Mutating a minibinder against a PsbP C-terminal domain-containing protein

The starting design is a 68-residue minibinder that lays its first helix, and the loop leading into it, against a PsbP C-terminal domain-containing protein from rosids. All structures and binding outcomes described here are computed, and none has been measured.

Target sequence: MALAHDSAFKDRYLQLQSVRVRFIPTEKNDIREVGPMDEVVYDLVKHKFAAPNQVATIYDMKERVEDGRSYYTFEYGLRTPIYATTSFATVAVGNNRYYTLIVGANERRWRKVKKQLQVVADSLKILEI

Starting binder sequence: EELVLSPRYFSEETRRRIAELLLGESREAAEEPENREEAERQIAEIERFLENPGEPDATLRVRYFDPR

The two are predicted to dock like this:
Amino acid sequence: MALAHDSAFKDRYLQLQSVRVRFIPTEKNDIREVGPMDEVVYDLVKHKFAAPNQVATIYDMKERVEDGRSYYTFEYGLRTPIYATTSFATVAVGNNRYYTLIVGANERRWRKVKKQLQVVADSLKILEI
Amino acid sequence: EELVLSPRYFSEETRRRIAELLLGESREAAEEPENREEAERQIAEIERFLENPGEPDATLRVRYFDPR
Repeated sequence: MALAHDSAFKDRYLQLQSVRVRFIPTEKNDIREVGPMDEVVYDLVKHKFAAPNQVATIYDMKERVEDGRSYYTFEYGLRTPIYATTSFATVAVGNNRYYTLIVGANERRWRKVKKQLQVVADSLKILEI
Repeated sequence: EELVLSPRYFSEETRRRIAELLLGESREAAEEPENREEAERQIAEIERFLENPGEPDATLRVRYFDPR
């Protein structure tokens, strides 16, 4: 639920640490079936994660394979004239679901929390069910 | 919006690391009077989860303080 507070207060909660986990149905069996890493990451950041008023920048991306499942992990920023955030995200496919984990922080806190957020994104492991 | 960390889909390590991040966020939210009551309830729930994250039916439900 959106709260109508002054922007500094809302920025504190929105920009400090934000964890989002989503999963939606898919017929794919692995993230590589969705597409090559650079195309998947570009589409997610530019067309899915960024709001119309946000400018997105992709800073890095990498793939790993763990227990036969591929994971794409990437670092990206979202910016408006009045604020900026940076996030790590990991996406994977398993159990007929497309999983997205996003962990991020505002620019003021990013250097402080970046290592912790990166560890979380790098540690995502989807179980077989 | 509510985040649900189910042991059916995520490893214990993944769930623990996310819970630790959310605990920190909840503790910061508790510093504001308007969020304190809900944040303190959430802190207690996360701490209970972190004591026994491997329990077969352990599921953590966490509310976001982010309205996005």

In the binder's loop, Tyr9 and Ser11 form backbone hydrogen bonds with target Leu127 and Lys125, while Phe10 rests among target Val21, Tyr99, Leu124 and Ile126. Along the binder's helix, Thr14 hydrogen bonds to the target backbone, Arg17 and Leu21 lie against the target helix around Val120, and Glu28 forms a salt bridge with target Arg109. The binder's first strand sets Leu3 against target Val21. This design is the first running best.

With L5F, the binder is predicted to bind more loosely than the running best. Binder Leu5, in the first strand, only grazes target Val21, yet the phenylalanine variant cannot be placed on the target with confidence. The larger, stiffer ring may not fit the space that leucine occupies.

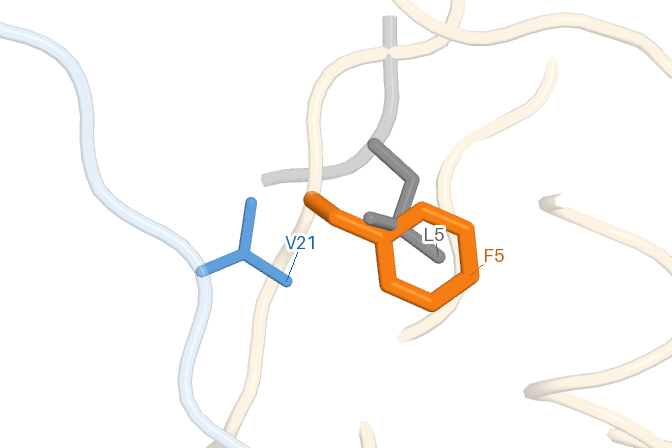
L5F beside target Val21, with the old side chain in gray, the new one in orange and the target in blue. Throughout, dashed lines are the polar contacts of just the one model drawn; the text counts only contacts that most of the models share.

Relative to the running best, E25K seems in the calculations to disfavor complex formation. Binder Glu25, in the first helix, lightly brushes target Tyr13 and Ser18. Lysine reverses the charge while keeping a long, polar side chain, and it yields no reliable model of the complex from which to read a cause.

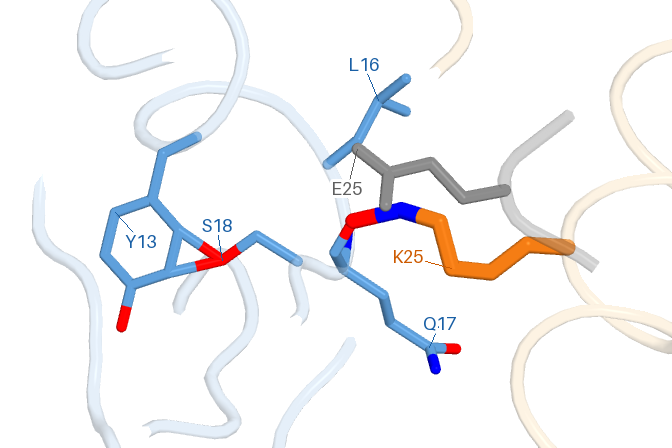
E25K with target Tyr13, Leu16, Gln17 and Ser18.

E1L+F65W is worth a look, because it is predicted to impair binding. Both positions lie in loops at the ends of the binder, where Glu1 just reaches target Met1 and Phe65 has no consistent partner. The variant's placement is uncertain, and the loss of a charge cannot be separated from the enlargement of a ring.

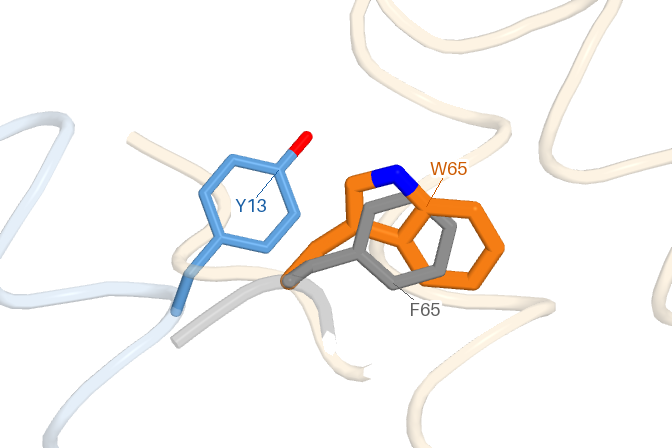
F65W near target Tyr13, with the variant superimposed on the earlier design's pose.

With E28L, predicted binding is about on par with the running best. Binder Glu28 gives up its salt bridge to target Arg109, and the binder shifts so that the leucine skims target Gln15, Leu16 and Arg109. The charge pair appears dispensable in this setting, but removing it brings no gain and the mutation is not kept.

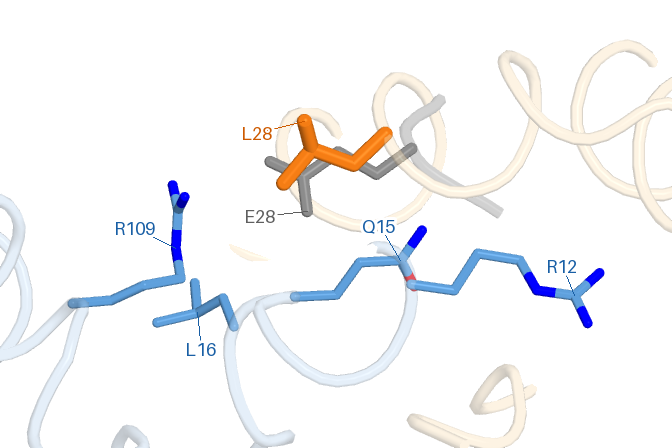
E28L with target Arg12, Gln15, Leu16 and Arg109.

Relative to the running best, T14Q+D66E is computed to disfavor complex formation strongly. Binder Thr14 hydrogen bonds to the backbone of target Ser123 and Lys125 and leans on Leu124, whereas binder Asp66, in the last loop, makes no lasting contact. No dependable pose emerges for the variant. Glutamine is plausibly too long to reproduce threonine's close hydrogen bonds, although neither mutation is tested alone.

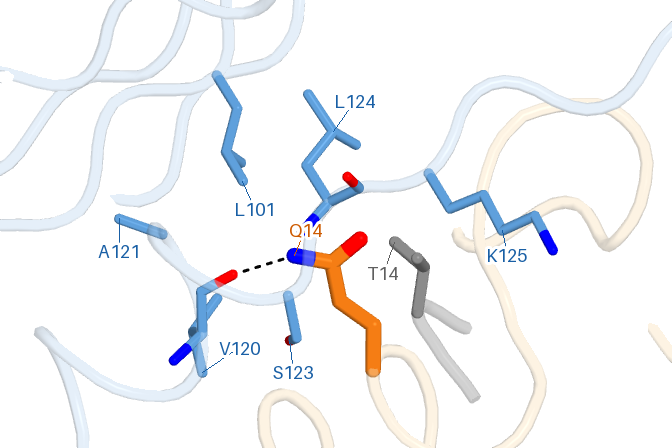
T14Q among target residues including Ser123, Leu124 and Lys125.

F10I is worth a look, because it hardly moves predicted binding. The ring of binder Phe10 lies against target Val21, Tyr99, Leu124 and Ile126. In a shifted pose, the smaller isoleucine makes only glancing contact with target Tyr99, Leu124, Lys125 and Leu127. The contacts do not explain why this thinner packing costs so little. Phenylalanine stays.

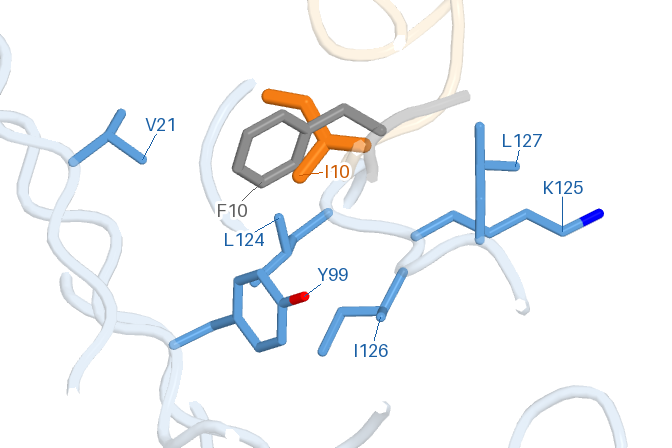
F10I with target Val21, Tyr99 and Leu124 through Leu127.

With Y9W, the binder is expected to hold about as well as the running best. Tryptophan preserves this loop position's backbone hydrogen bond to target Leu127 and its packing against Ile129, and as the pose moves it also reaches target Asn95, Arg97 and Tyr99. Touching more of the target brings no evident benefit here, and the starting design remains the running best.

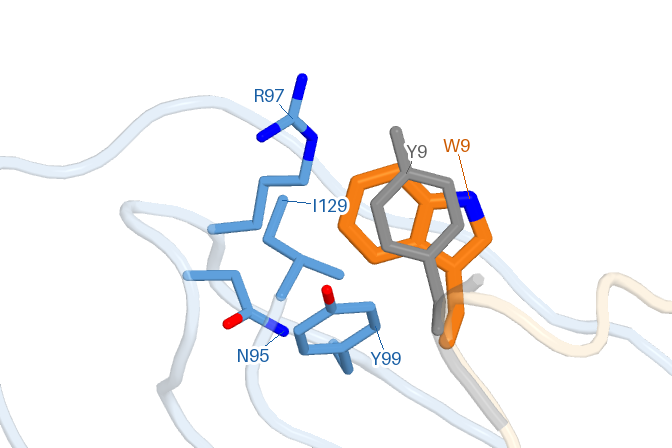
Y9W with target Asn95, Arg97, Tyr99 and Ile129.

Relative to the running best, E25I is computed to favor complex formation strongly. Where binder Glu25 only brushes the surface, isoleucine packs against target Phe9, Asp11 and Gln17. A branched hydrocarbon probably suits the aromatic ring and avoids the cost of burying a charge, which both glutamate and lysine would face.

The binder also settles differently. Its Leu3 gains a backbone hydrogen bond with target Ala8 and packs against target Ala8 and Phe9, while its Tyr9 lets go of target Leu127 and Ile129. Some of the gain may therefore come from the new strand pairing. This variant becomes the running best.

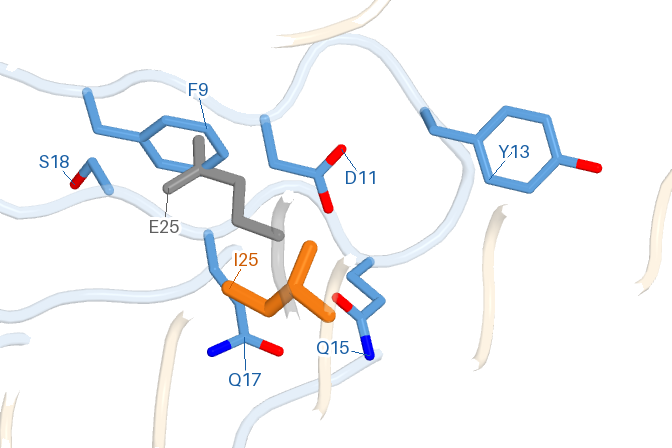
E25I with target Phe9, Asp11, Tyr13, Gln15, Gln17 and Ser18.

E28M is worth a look, because it is predicted to impair binding. Methionine replaces the salt bridge of binder Glu28 with packing against target Gln17 and Arg109. The pose changes, so that binder Leu3 leaves target Ala8 and Phe9 and binder Tyr9 returns to target Leu127. Since leucine is tolerated here in the starting design, the salt bridge may matter mainly in the newer arrangement. Glutamate is retained.

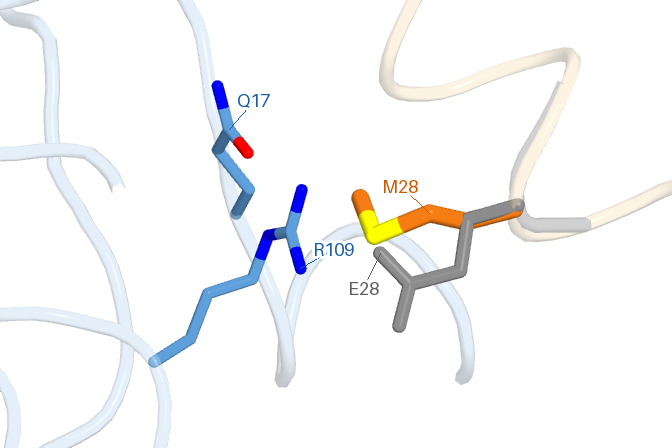
E28M with target Gln17 and Arg109, the old binder superimposed on the new pose.

With E34R, the binder is predicted to bind more tightly than the running best. This position in the binder's second helix makes only faint contact with target Tyr13 before and after, so local packing does not explain the gain. Elsewhere, binder Arg8 meets target Met1, binder Ser11 meets target Leu127, and binder Glu28 gains a salt bridge with target Lys112. The effect may be indirect. E34R is carried forward with E25I.

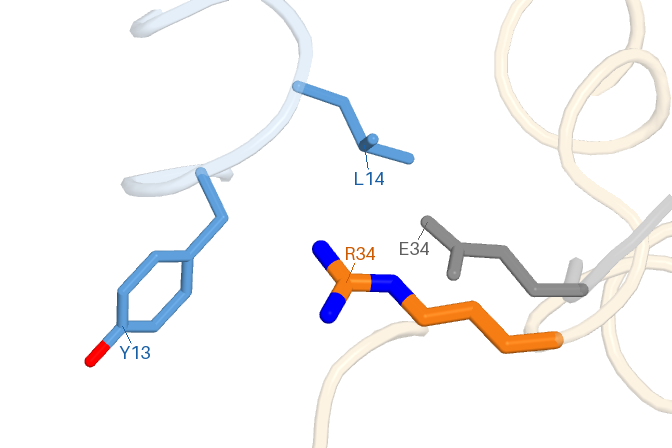
E34R beside target Tyr13 and Leu14.

Relative to the running best, P67A seems in the calculations to disfavor complex formation sharply. Binder Pro67, in the last loop, has no stable target contact. Alanine does rest against target Tyr13, but binder Val4 loses its packing against target Ser7. Proline restricts the backbone, and that stiffness may be worth more than the added contact.

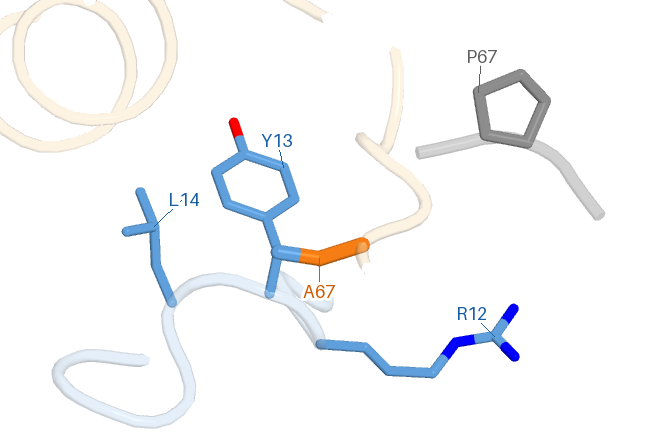
P67A with target Arg12, Tyr13 and Leu14, the old binder superimposed on the new pose.

L21H is worth a look, because it is predicted to impair binding severely. Binder Leu21 projects from the first helix onto target Gln116, Leu117 and Val120, and with histidine the binder finds no convincing position. A flat, polar ring is probably a poor match for this largely nonpolar patch, where its nitrogens could be buried without hydrogen bond partners.

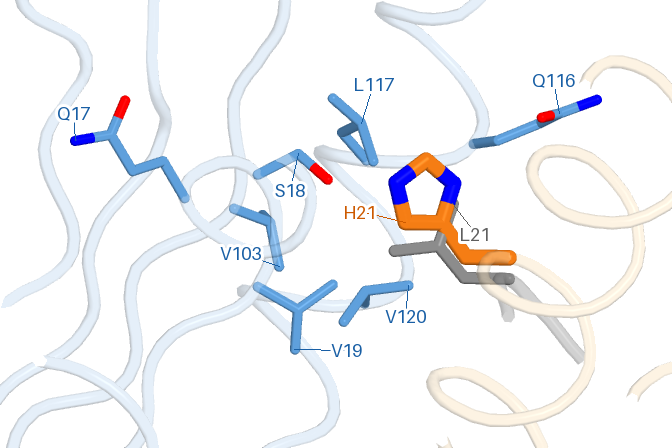
L21H among target residues including Val19, Val103, Gln116, Leu117 and Val120.

With L21H+P67A, the binder is expected to bind more loosely than the running best. Of the leucine's partners, binder His21 keeps only target Leu117, and binder Ala67 grazes target Tyr13. Packing is also lost between binder Val4 and target His5, and between binder Ser11 and target Leu127. The setback is smaller than for either mutation alone, which the contacts do not explain. Neither mutation is kept.

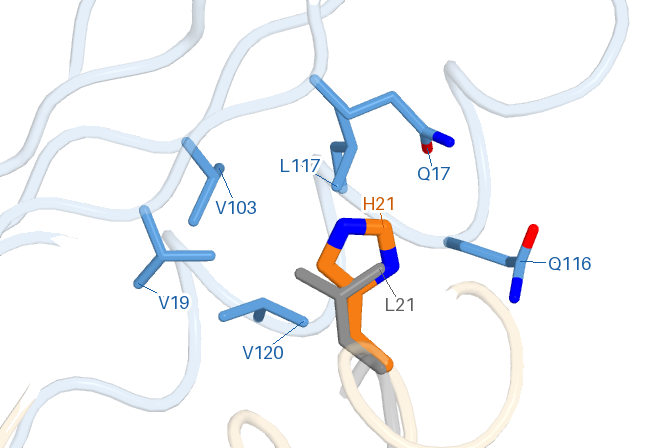
L21H in the double variant, with target Gln17, Val19, Val103, Gln116, Leu117 and Val120.

Relative to the running best, R17A+L22R is computed to disfavor complex formation strongly. In the binder's first helix, the long Arg17 side chain spans target Val119, Val120 and Ser123, while alanine reaches only Val120. Binder Leu22 lies against target Phe9, while arginine meets target Val19 instead. The binder shifts, losing its Leu3 pairing with target Ala8 and regaining its Tyr9 pairing with target Leu127. Reduced packing, a charge in a hydrophobic patch, or both could be responsible.

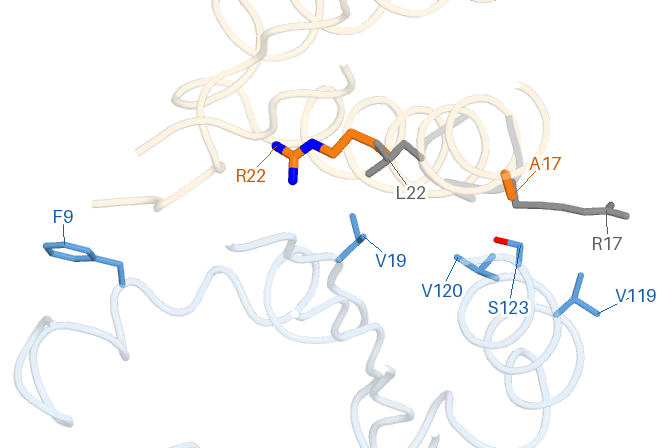
R17A+L22R with target Phe9, Val19, Val119, Val120 and Ser123.

E13N+P53I is worth a look, because it is predicted to improve binding. In the binder's first helix, Glu13 has no regular partner and asparagine just reaches target Ser123. Binder position 53, in a loop, makes no persistent contact as either residue. The clearer changes are distant: binder Arg34 now hydrogen bonds to and packs against target Tyr13, binder Pro67 joins it there, and binder Phe65 leaves target Phe9. Neither mutation can be credited alone, and both enter the running best.

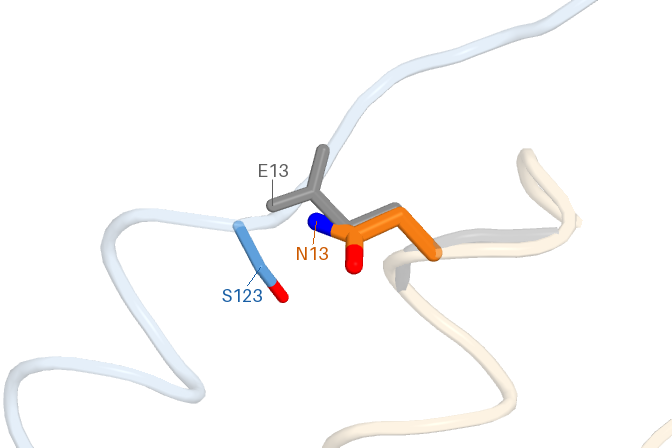
E13N beside target Ser123.

With L5A, the binder is predicted to bind far more loosely than the running best. The direct loss is only the light touch of binder Leu5 on target Val21. However, the pose moves, binder Leu3 parts from target Ala8 and Val19, and binder Tyr9 pairs again with target Leu127. Since both a larger and a smaller side chain fare poorly, leucine may be the size needed to seat the first strand.

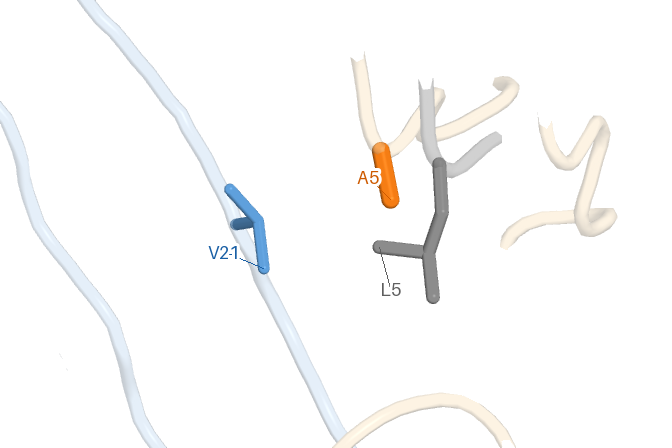
L5A beside target Val21.

Relative to the running best, L5M+L21G seems in the calculations to disfavor complex formation heavily. Binder Leu5 still only grazes target Val21, but binder Leu21 now nestles among target Val19, Val103, Gln116, Leu117 and Val120. The variant gives no trustworthy pose. Glycine removes that side chain and tends to destabilize helices, making it the likelier cause, though methionine may contribute.

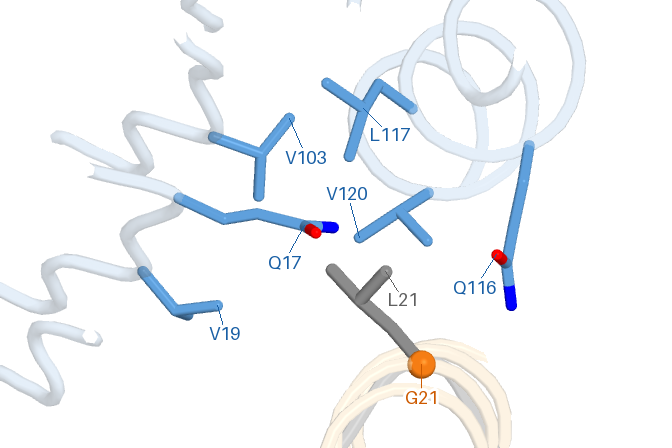
L21G with target Gln17, Val19, Val103, Gln116, Leu117 and Val120, the variant superimposed on the earlier design's pose.

P67L is worth a look, because it is predicted to impair binding greatly. Leucine lies against target Tyr13, as binder Pro67 now does, but binder Arg34 loses its hydrogen bond and packing with that tyrosine, and binder Val4 loses its packing against target Ser7. Alanine and leucine both reach the tyrosine and both fare badly, which suggests that proline's contribution is the shape it gives the loop.

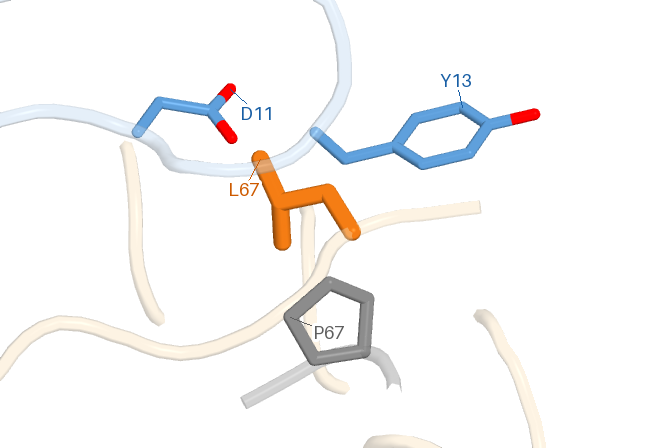
P67L with target Asp11 and Tyr13, the old binder superimposed on the new pose.

The best design overall carries E13N+E25I+E34R+P53I. It is predicted to bind far better than the starting design, and its interface is modelled with confidence.

Final binder sequence: EELVLSPRYFSENTRRRIAELLLGISREAAEEPRNREEAERQIAEIERFLENIGEPDATLRVRYFDPR

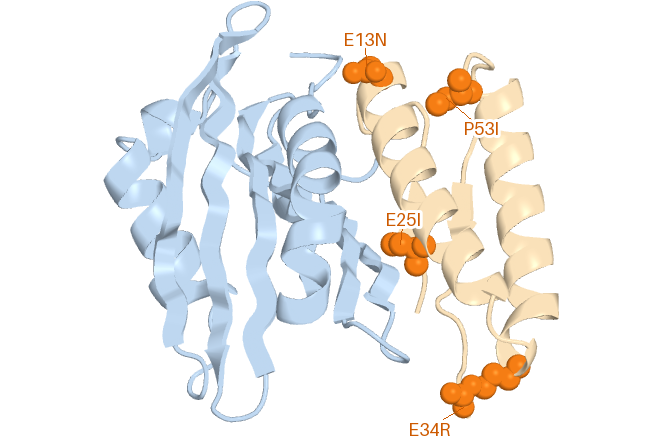
The whole final complex, with the target in pale blue, the binder in pale orange and the side chains that differ from the start as orange spheres.

Against this target, the predictions favor a binder helix with an aliphatic face. Binder Leu21 fills the patch around target Val19, Val103, Leu117 and Val120, while binder Leu22 and Ile25 cover target Phe9. The preferred pose also pairs the backbone of binder Leu3 with target Ala8, and variants that trade this for the pairing of binder Tyr9 with target Leu127 are all predicted to bind more weakly. Binder position 10 accepts either phenylalanine or isoleucine, at least in the starting design.

Around this core, the favored design keeps the small polar residues Ser11 and Thr14 against the target backbone near Lys125, and lays its long Arg17 across the target helix. Its Glu28 pairs with target Arg109, and its Arg34 meets target Tyr13. Binder Asn13 and Ile53 are supported only as a pair. The predictions argue against a charge at binder position 25, against histidine or, less certainly, glycine at 21, and against resizing Leu5 or replacing Pro67, binder residues that touch little of the target but appear to hold other contacts in place.